The target was a DUF4286 domain-containing protein from Flavobacteriia.

Target sequence: MIIYNVTINIDEKIETEWLHWMRKTHIPEVMNTGKFISCRFSKLTSHKEDGSQNYSAQYVCHSKEDLQDYQDNFAPMLQQKSLEKFADKMLAFRTELDIIEDFYSVLS

Starting nanobody, numbered sequentially along the chain: QLQLVESGGGLVQAGGSMRLSCAASRNIDLPIMGWHRQAPGKQRELVAKIGEDGTRYADSVKGRFTISRDNTKNTVYLQMNSLKVEDTAVYYCAALSSVSLEYYWGQGTQVTVSS

A model of the two together, with the target as the first chain:
């Protein structure tokens, strides 16, 4: 399985509006494509940055073929909606991780 | 360890232009690079950022400053036009690594705008 990780740098002045839009509109729309099993949405807290905040949306998909289909057929439209709403205040980059193994605590 | 090295600072007359450069010491993936500045007695502030999807500018520099990059050299540039005395500051290069998700800072270069 593959993690499609989107790291987002946003202007702190629009953080509240952007979080609402991400949680209520954008992430649901990405999930509704049917290409992803789950999404973990997190804030990066390990360093300070002037006037910006950093977030991660980690989408899990079954295969590279599903991810490629998303990128070819859905991503351009969804990314355009993001740019129309938040251009000049949002930058993003994408990384792909191939899941080798998940480990779980046996104590819980 | 990644180092960011700024160059191009100095003294310029108001209304003039200056170009800053910043080069990364290693060829690693730096999807977001940018410039920040700190004037005497002020907090450090964003000037401009450049990433895969576009650019961001502080309102105070929009239309006067242009950020660009050479991805083959991990080098970012700041073209500063129509300079004002208020632009006087130490200018810092910054970059975010996609590998470590760590933010790296340069040592800074002084820009002084005289009237």
């Amino acid at each position: 399985m593959i993690i499609y990780n989107v790291t987002i740098n946003i202007d702190e002045k629009i953080e509240t509006e952007w979080l609402h839009w991400m949680r209520k509109t954008h992430i649901p729309e990405v999930m509704n494509t049917g290409k992803f099993i789950s999404c973990r949405f997190s804030k990066l807290t390990s360093h300070k940055e002037d006037g910006s905040q950093n977030y991660s949306a980690q989408y899990v998909c079954h295969s590279k073929e599903d991810l490629q289909d998303y990128q070819d057929n859905f991503a351009p439209m969804l990314q355009q909606k993001s740019l129309e709403k938040f251009a000049d205040k949002m930058l993003a980059f994408r990384t792909e991780l191939d899941i080798i193994e998940d480990f779980y605590s046996v104590l819980s | 360890q990644l180092q960011l090295v700024e160059s191009g600072g100095g003294l310029v007359q108001a209304g003039g232009s200056m170009r800053l450069s910043c080069a990364a010491s290693r060829n690693i993936d730096l999807p977001i690079m940018g410039w920040h500045r700190q004037a005497p007695g002020k907090q450090r502030e964003l000037v401009a950022k450049i990433g895969e999807d576009g650019t961001r500018y502080a309102d105070s520099v929009k239309g006067r400053f242009t950020i660009s990059r050479d991805n083959t050299k991990n080098t970012v540039y700041l073209q500063m036009n129509s300079l004002k005395v208020e632009d006087t500051a130490v200018y810092y290069c910054a970059a975010l690594s996609s590998v470590s998700l760590e933010y790296y800072w340069g040592q800074g270069t002084q820009v002084t705008v005289s009237s």

Every structure and binding outcome here was computed, not measured.

The first round tried Pro31Tyr + Asp53Tyr, and predicted affinity came out about even with the starting design. In the binder's CDR1, Pro31 had rested on target Phe93, which the tyrosine only grazed. In CDR2, Tyr53 gave up the aspartate's salt bridge to target Arg94, but binder Glu52 took over that pairing and bonded to the arginine's backbone too, perhaps offsetting the losses. Neither edit was kept.

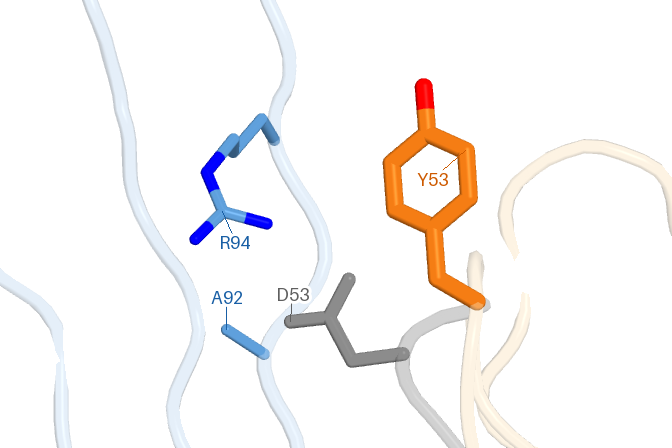
Asp53Tyr near target Ala92 and Arg94, with the old side chain gray, the new one orange and target residues blue. Throughout, dashed lines are the polar contacts of just the one model drawn; the discussion ignores those that don't recur across predictions.

Round two tried Thr55Ile, whose computed effect on binding was neutral. Threonine and isoleucine alike only brushed target Asp88 and Leu91, so the added hydrophobic surface probably had little to bury against. The starting sequence remained the working design.

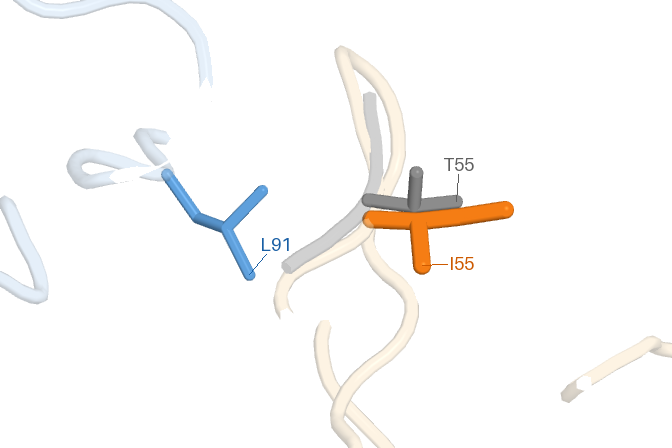
Thr55Ile beside target Leu91.

The Pro31Tyr + Ile32Met variant of round three was modelled as a stronger binder and became the working design. Ile32 had touched target Leu91 and Phe93; the longer, flexible methionine kept both and reached Thr7, Asn9 and Ala92 on the target's strands. Tyr31 again made little contact, while binder Glu52 gained a hydrogen bond to the backbone of target Arg94. Methionine's reach is the likeliest explanation, though it was not tested alone.

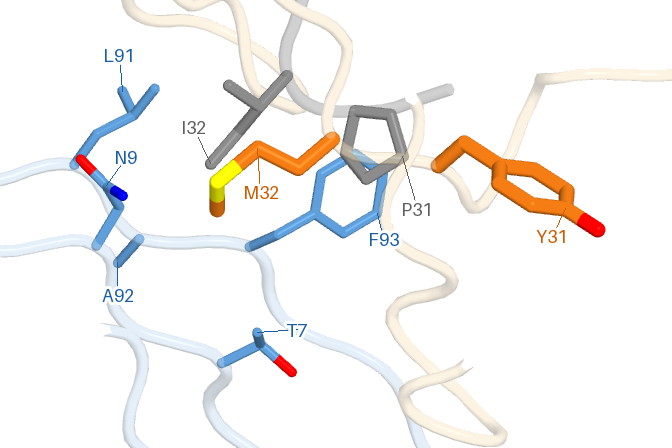
Pro31Tyr + Ile32Met with target Thr7, Asn9, Leu91, Ala92 and Phe93.

Once Leu30Ile + Glu52Gln was introduced in round four, the predicted interaction strengthened, and both edits were carried forward. Ile30 settled against target Thr95, which leucine had only skimmed, and Val99 in the binder's CDR3 joined it there. Gln52 lost the salt bridge to target Arg94 but kept the hydrogen bond to its backbone and the packing against Phe93 and Arg94. The charge thus seemed dispensable, although either edit could have supplied the gain.

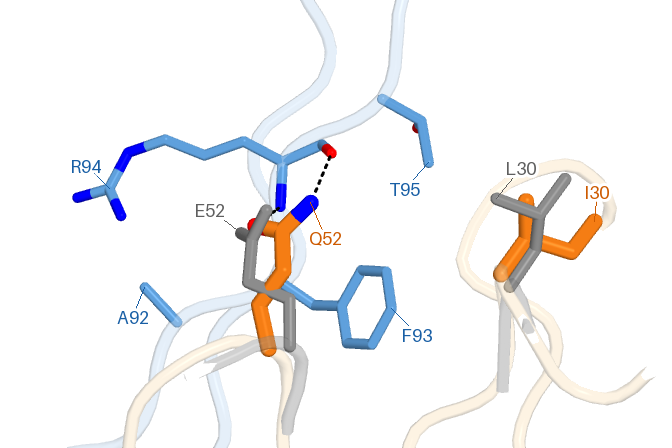
Leu30Ile + Glu52Gln along target Ala92, Phe93, Arg94 and Thr95.

With Ile30Arg + Met32Leu in round five, the modelled interaction suffered, and the working design stood. Arg30 still lay against target Thr95, but Leu32 held only Phe93, letting go of target Asn9 and Leu91. A branched side chain may be unable to stretch across the strands as methionine did, though the new charge at binder position 30 could also have mattered.

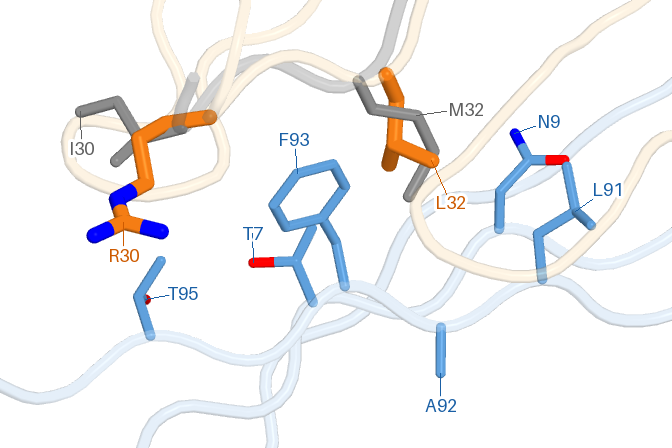
Ile30Arg + Met32Leu with target Asn9, Leu91, Phe93 and Thr95.

Round six made Gln52Trp + Arg56Asp, and predicted affinity fell far behind the working design. The variant could not be placed reliably on the target, so only the old contacts offered clues. Binder Arg56 had formed a salt bridge with target Asp11, hydrogen-bonded to Asn9 and the Asp88 backbone, and lain along Lys89, Met90 and Leu91. A short aspartate would probably forfeit that network and repel Asp11, while tryptophan might crowd the site by target Arg94.

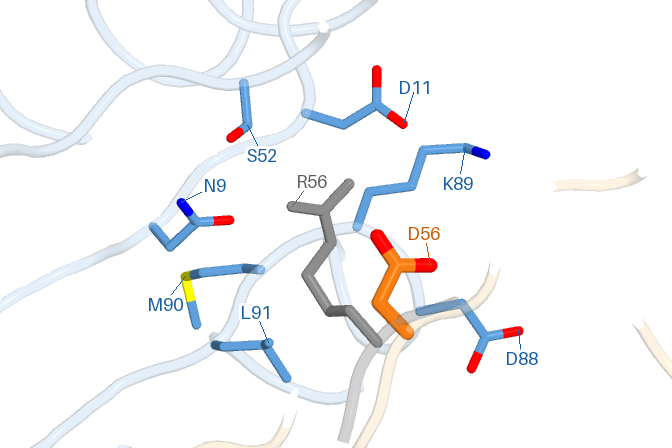
Arg56Asp among target Asn9, Asp11, Asp88, Lys89, Met90 and Leu91.

In round seven, Gly54Asn had a neutral effect on predicted binding and was not kept. The binder's new asparagine leaned on target Leu91, which glycine had scarcely reached, but the backbone of binder Ser98 lost a hydrogen bond to target Thr95. The two changes may have cancelled.

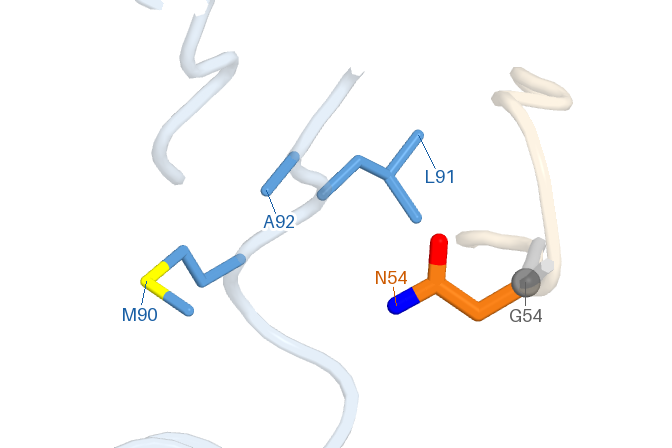
Gly54Asn beside target Met90, Leu91 and Ala92.

Round eight's Ser98Ala variant, modelled with the target, appeared to bind more strongly and became the working design. This CDR3 residue sat on target Phe93 and made its hydrogen bonds through the backbone. Alanine kept those to target Asn5 and Thr95 and lost the one to Thr7, so the contacts alone did not explain the gain. Possibly a methyl group suited the aromatic neighbor better than a hydroxyl with no partner on the target.

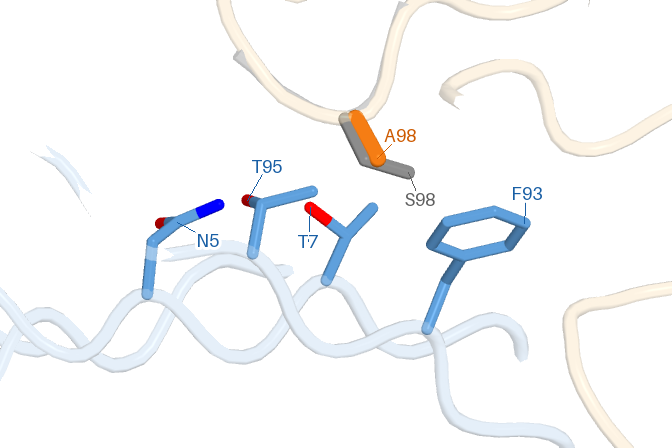
Ser98Ala with target Asn5, Thr7, Phe93 and Thr95.

When Lys49Glu + Leu96Arg went in for round nine, the computed interaction weakened greatly, and the pair was dropped. The binder's Lys49 had formed a salt bridge with the target's Glu49, which the charge reversal removed. Arg96 took up that acid, where leucine had touched target Asn54. The binder also shifted, gaining backbone hydrogen bonds to target Ala92 while its framework Arg44 lost target Asp50. The new pairings apparently could not replace the original arrangement.

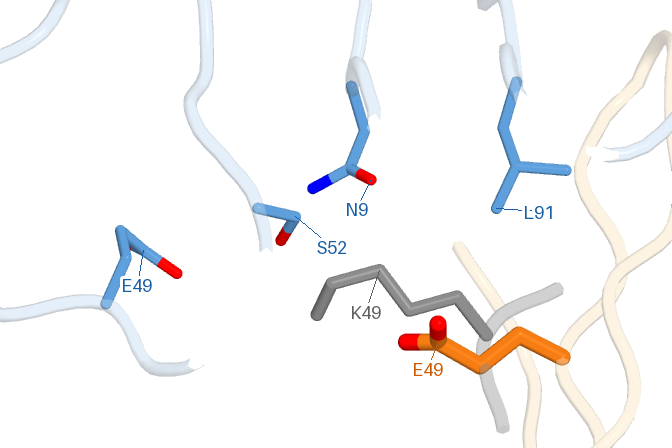
Lys49Glu with target Asn9, Glu49, Ser52 and Leu91.

Round ten brought Gln52Leu + Arg56Phe, and the predicted interaction suffered badly relative to the working design. No trustworthy placement emerged. Neither new side chain can form the hydrogen bonds that glutamine had made to the target's Arg94 backbone and arginine to its Asn9 and Asp88, nor pair with target Asp11. Hydrophobic bulk seemed a poor substitute, though the cost could not be divided between the edits.

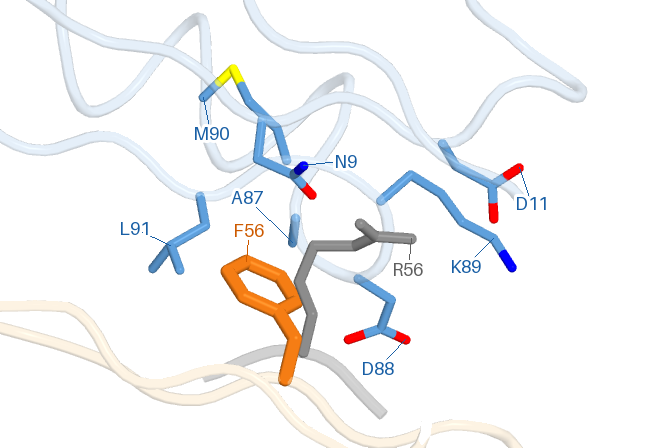
Arg56Phe among target Asn9, Asp11, Asp88, Lys89 and Leu91.

The expected affinity of Leu101Val, in round eleven, came out behind the working design. Leucine in CDR3 had made only glancing contact with target Thr7, Leu44 and Ser56, whereas valine packed against Leu44, as did binder Leu96. These added contacts did not account for the decline, and leucine stayed.

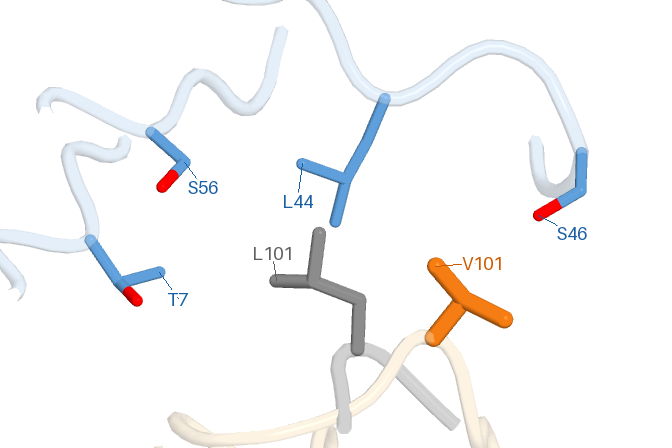
Leu101Val near target Thr7, Leu44, Ser46 and Ser56.

Round twelve tested Met32Glu + Tyr103Phe, and the effect was a large reduction in predicted binding. Glu32 hardly engaged the patch around target Leu91 and Phe93 that methionine had covered, plausibly because burying a carboxylate there is costly. Binder Phe103 stayed against target His47 but, lacking the hydroxyl, lost both the hydrogen bond and the packing with target Glu49. Either loss could have contributed, and neither edit was kept.

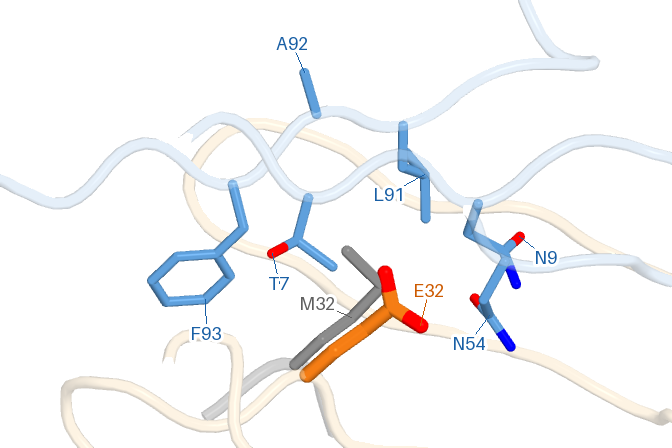
Met32Glu with target Thr7, Asn9, Asn54, Leu91 and Phe93.

The Gln52Glu + Ala98Phe variant of round thirteen was modelled as a far weaker binder than the working design. Its position on the target was too uncertain to read contacts from. Earlier designs had accommodated Glu52, which cast suspicion on Phe98: a large ring might prevent the CDR3 backbone from approaching target Asn5 and Thr95. The paired edit left that unproven.

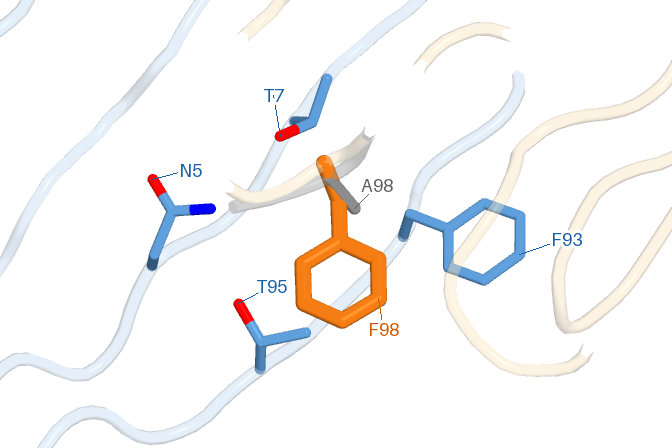
Ala98Phe with target Asn5, Thr7, Phe93 and Thr95.

After Ile50Met in round fourteen, the predicted interaction persisted essentially unaltered, and isoleucine was retained. Both side chains lay at the fringe of target Leu91. Binder Gln52 gained a backbone hydrogen bond to target Ala92 while binder Arg56 lost its bond to the target's Asp88 backbone, seemingly an even trade.

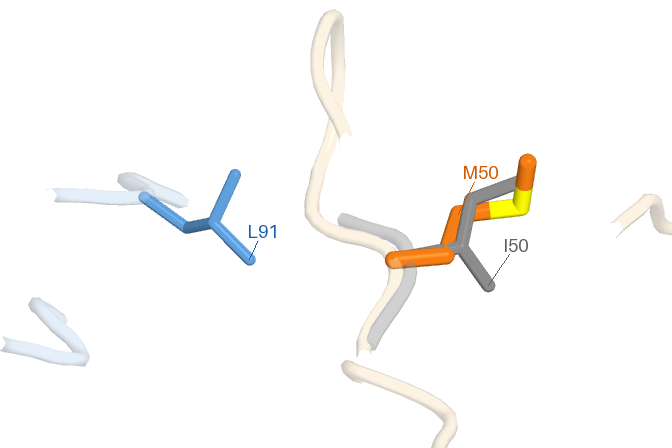
Ile50Met beside target Leu91.

With Met32Ile + Asp53Tyr in round fifteen, the computed interaction suffered greatly against the working design. Isoleucine kept only target Phe93, releasing Thr7, Asn9 and Leu91, and hydrogen bonds from binder Arg56 to target Asp88 and from binder Ala98 to target Thr95 disappeared. Neither residue at binder position 53 held a lasting contact, so any cost of the tyrosine went unexplained.

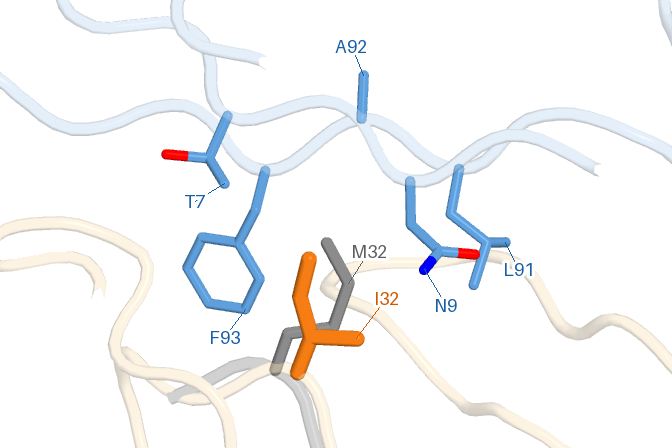
Met32Ile with target Thr7, Asn9, Leu91, Ala92 and Phe93.

Round sixteen restored two starting residues with Met32Ile + Gln52Glu, and predicted affinity came out behind the working design. Ile32 again touched only target Phe93. Glu52 kept the hydrogen bond to the backbone of target Arg94, but neither packed against that residue nor recovered the salt bridge. Reduced packing at both sites was a plausible cause.

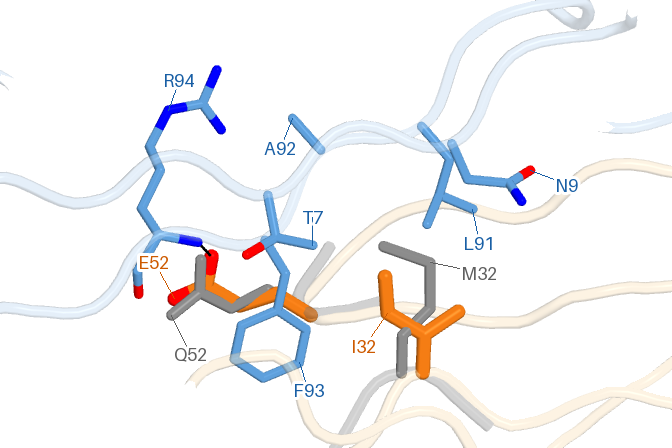
Met32Ile + Gln52Glu with target Thr7, Asn9, Leu91, Phe93 and Arg94.

In round seventeen, Met32Ile + Val99Phe reduced modelled binding and was set aside. The footprint of binder residue 32 shrank to target Phe93 as before. Valine in CDR3 had spanned target Thr95 and Leu97, whereas phenylalanine, despite its size, met only Leu97. Whether the ring was itself harmful could not be separated from the loss of methionine.

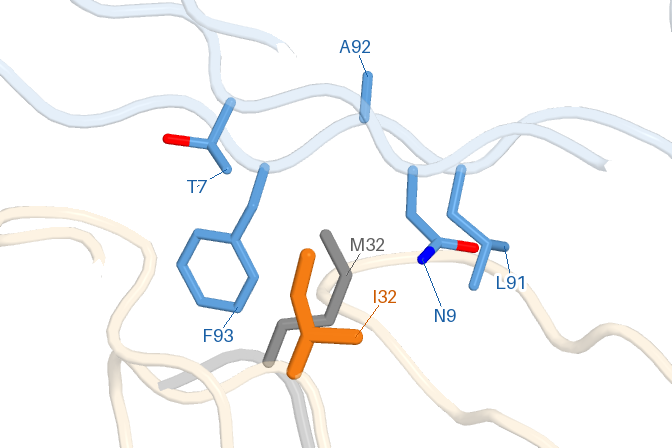
Met32Ile against target Thr7, Asn9, Leu91, Ala92 and Phe93.

Round eighteen's Gly51Ile + Val99His variant looked, in the model, a much weaker binder than the working design. His99 preserved the contacts with target Thr95 and Leu97. Ile51 pressed onto target Leu91 and Phe93, but binder Met32 lost both and binder Gln52 lost Phe93. The new side chain may have displaced its neighbors from space that glycine had left open, though histidine could have shared the cost.

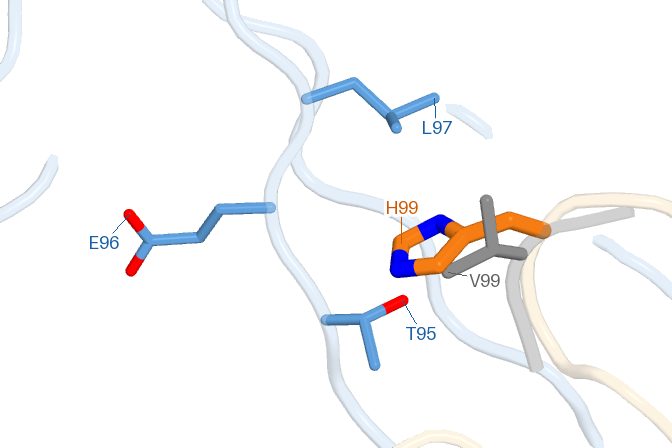
Val99His beside target Thr95, Glu96 and Leu97.

The best design overall was the one from round eight, carrying Leu30Ile + Pro31Tyr + Ile32Met + Glu52Gln + Ser98Ala. It was predicted to bind far better than the start, with moderate confidence in the modelled interface.

Final sequence: QLQLVESGGGLVQAGGSMRLSCAASRNIDIYMMGWHRQAPGKQRELVAKIGQDGTRYADSVKGRFTISRDNTKNTVYLQMNSLKVEDTAVYYCAALSAVSLEYYWGQGTQVTVSS

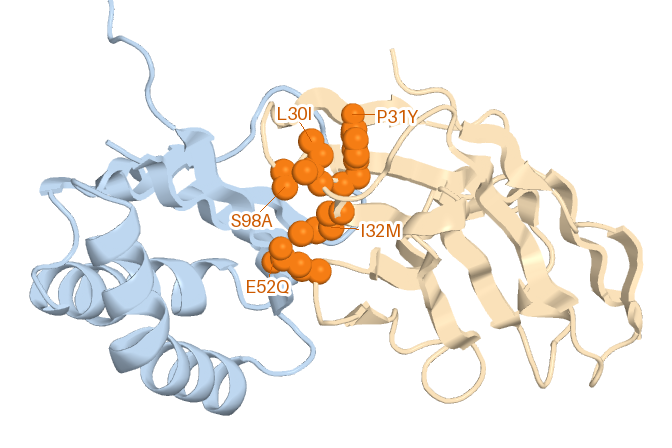
The final complex, with the target pale blue, the binder pale orange and side chains that differ from the start as orange spheres.

The predictions favored a binder that covered the target's strands around Leu91 and Phe93 with closely fitting, uncharged side chains. Flexible methionine at binder position 32 had the most consistent support, since every variant replacing it fared worse, although each carried a second edit. Small alanine at 98 was the only gain isolated by a single edit. Around these, the favored binder placed Ile30 and Val99 on target Thr95, used Gln52 to bond to the target's Arg94 backbone, and kept Gly51 and Leu101.

Around that patch, the predictions favored positive binder residues facing the target's acids: Arg56 to Asp11, Lys49 to Glu49, and the untested framework pairs of Arg44 to Asp50 and Lys62 to Asp88. Binder Tyr103 added a hydrogen bond to target Glu49. The changes to avoid, inferred mostly from paired edits, were removing the positive charge at binder position 49 or 56, putting a branched or acidic residue at 32, adding hydrophobic bulk at 51, 52 or 98, and shortening Leu101. The single edits at 50, 54 and 55 made little predicted difference.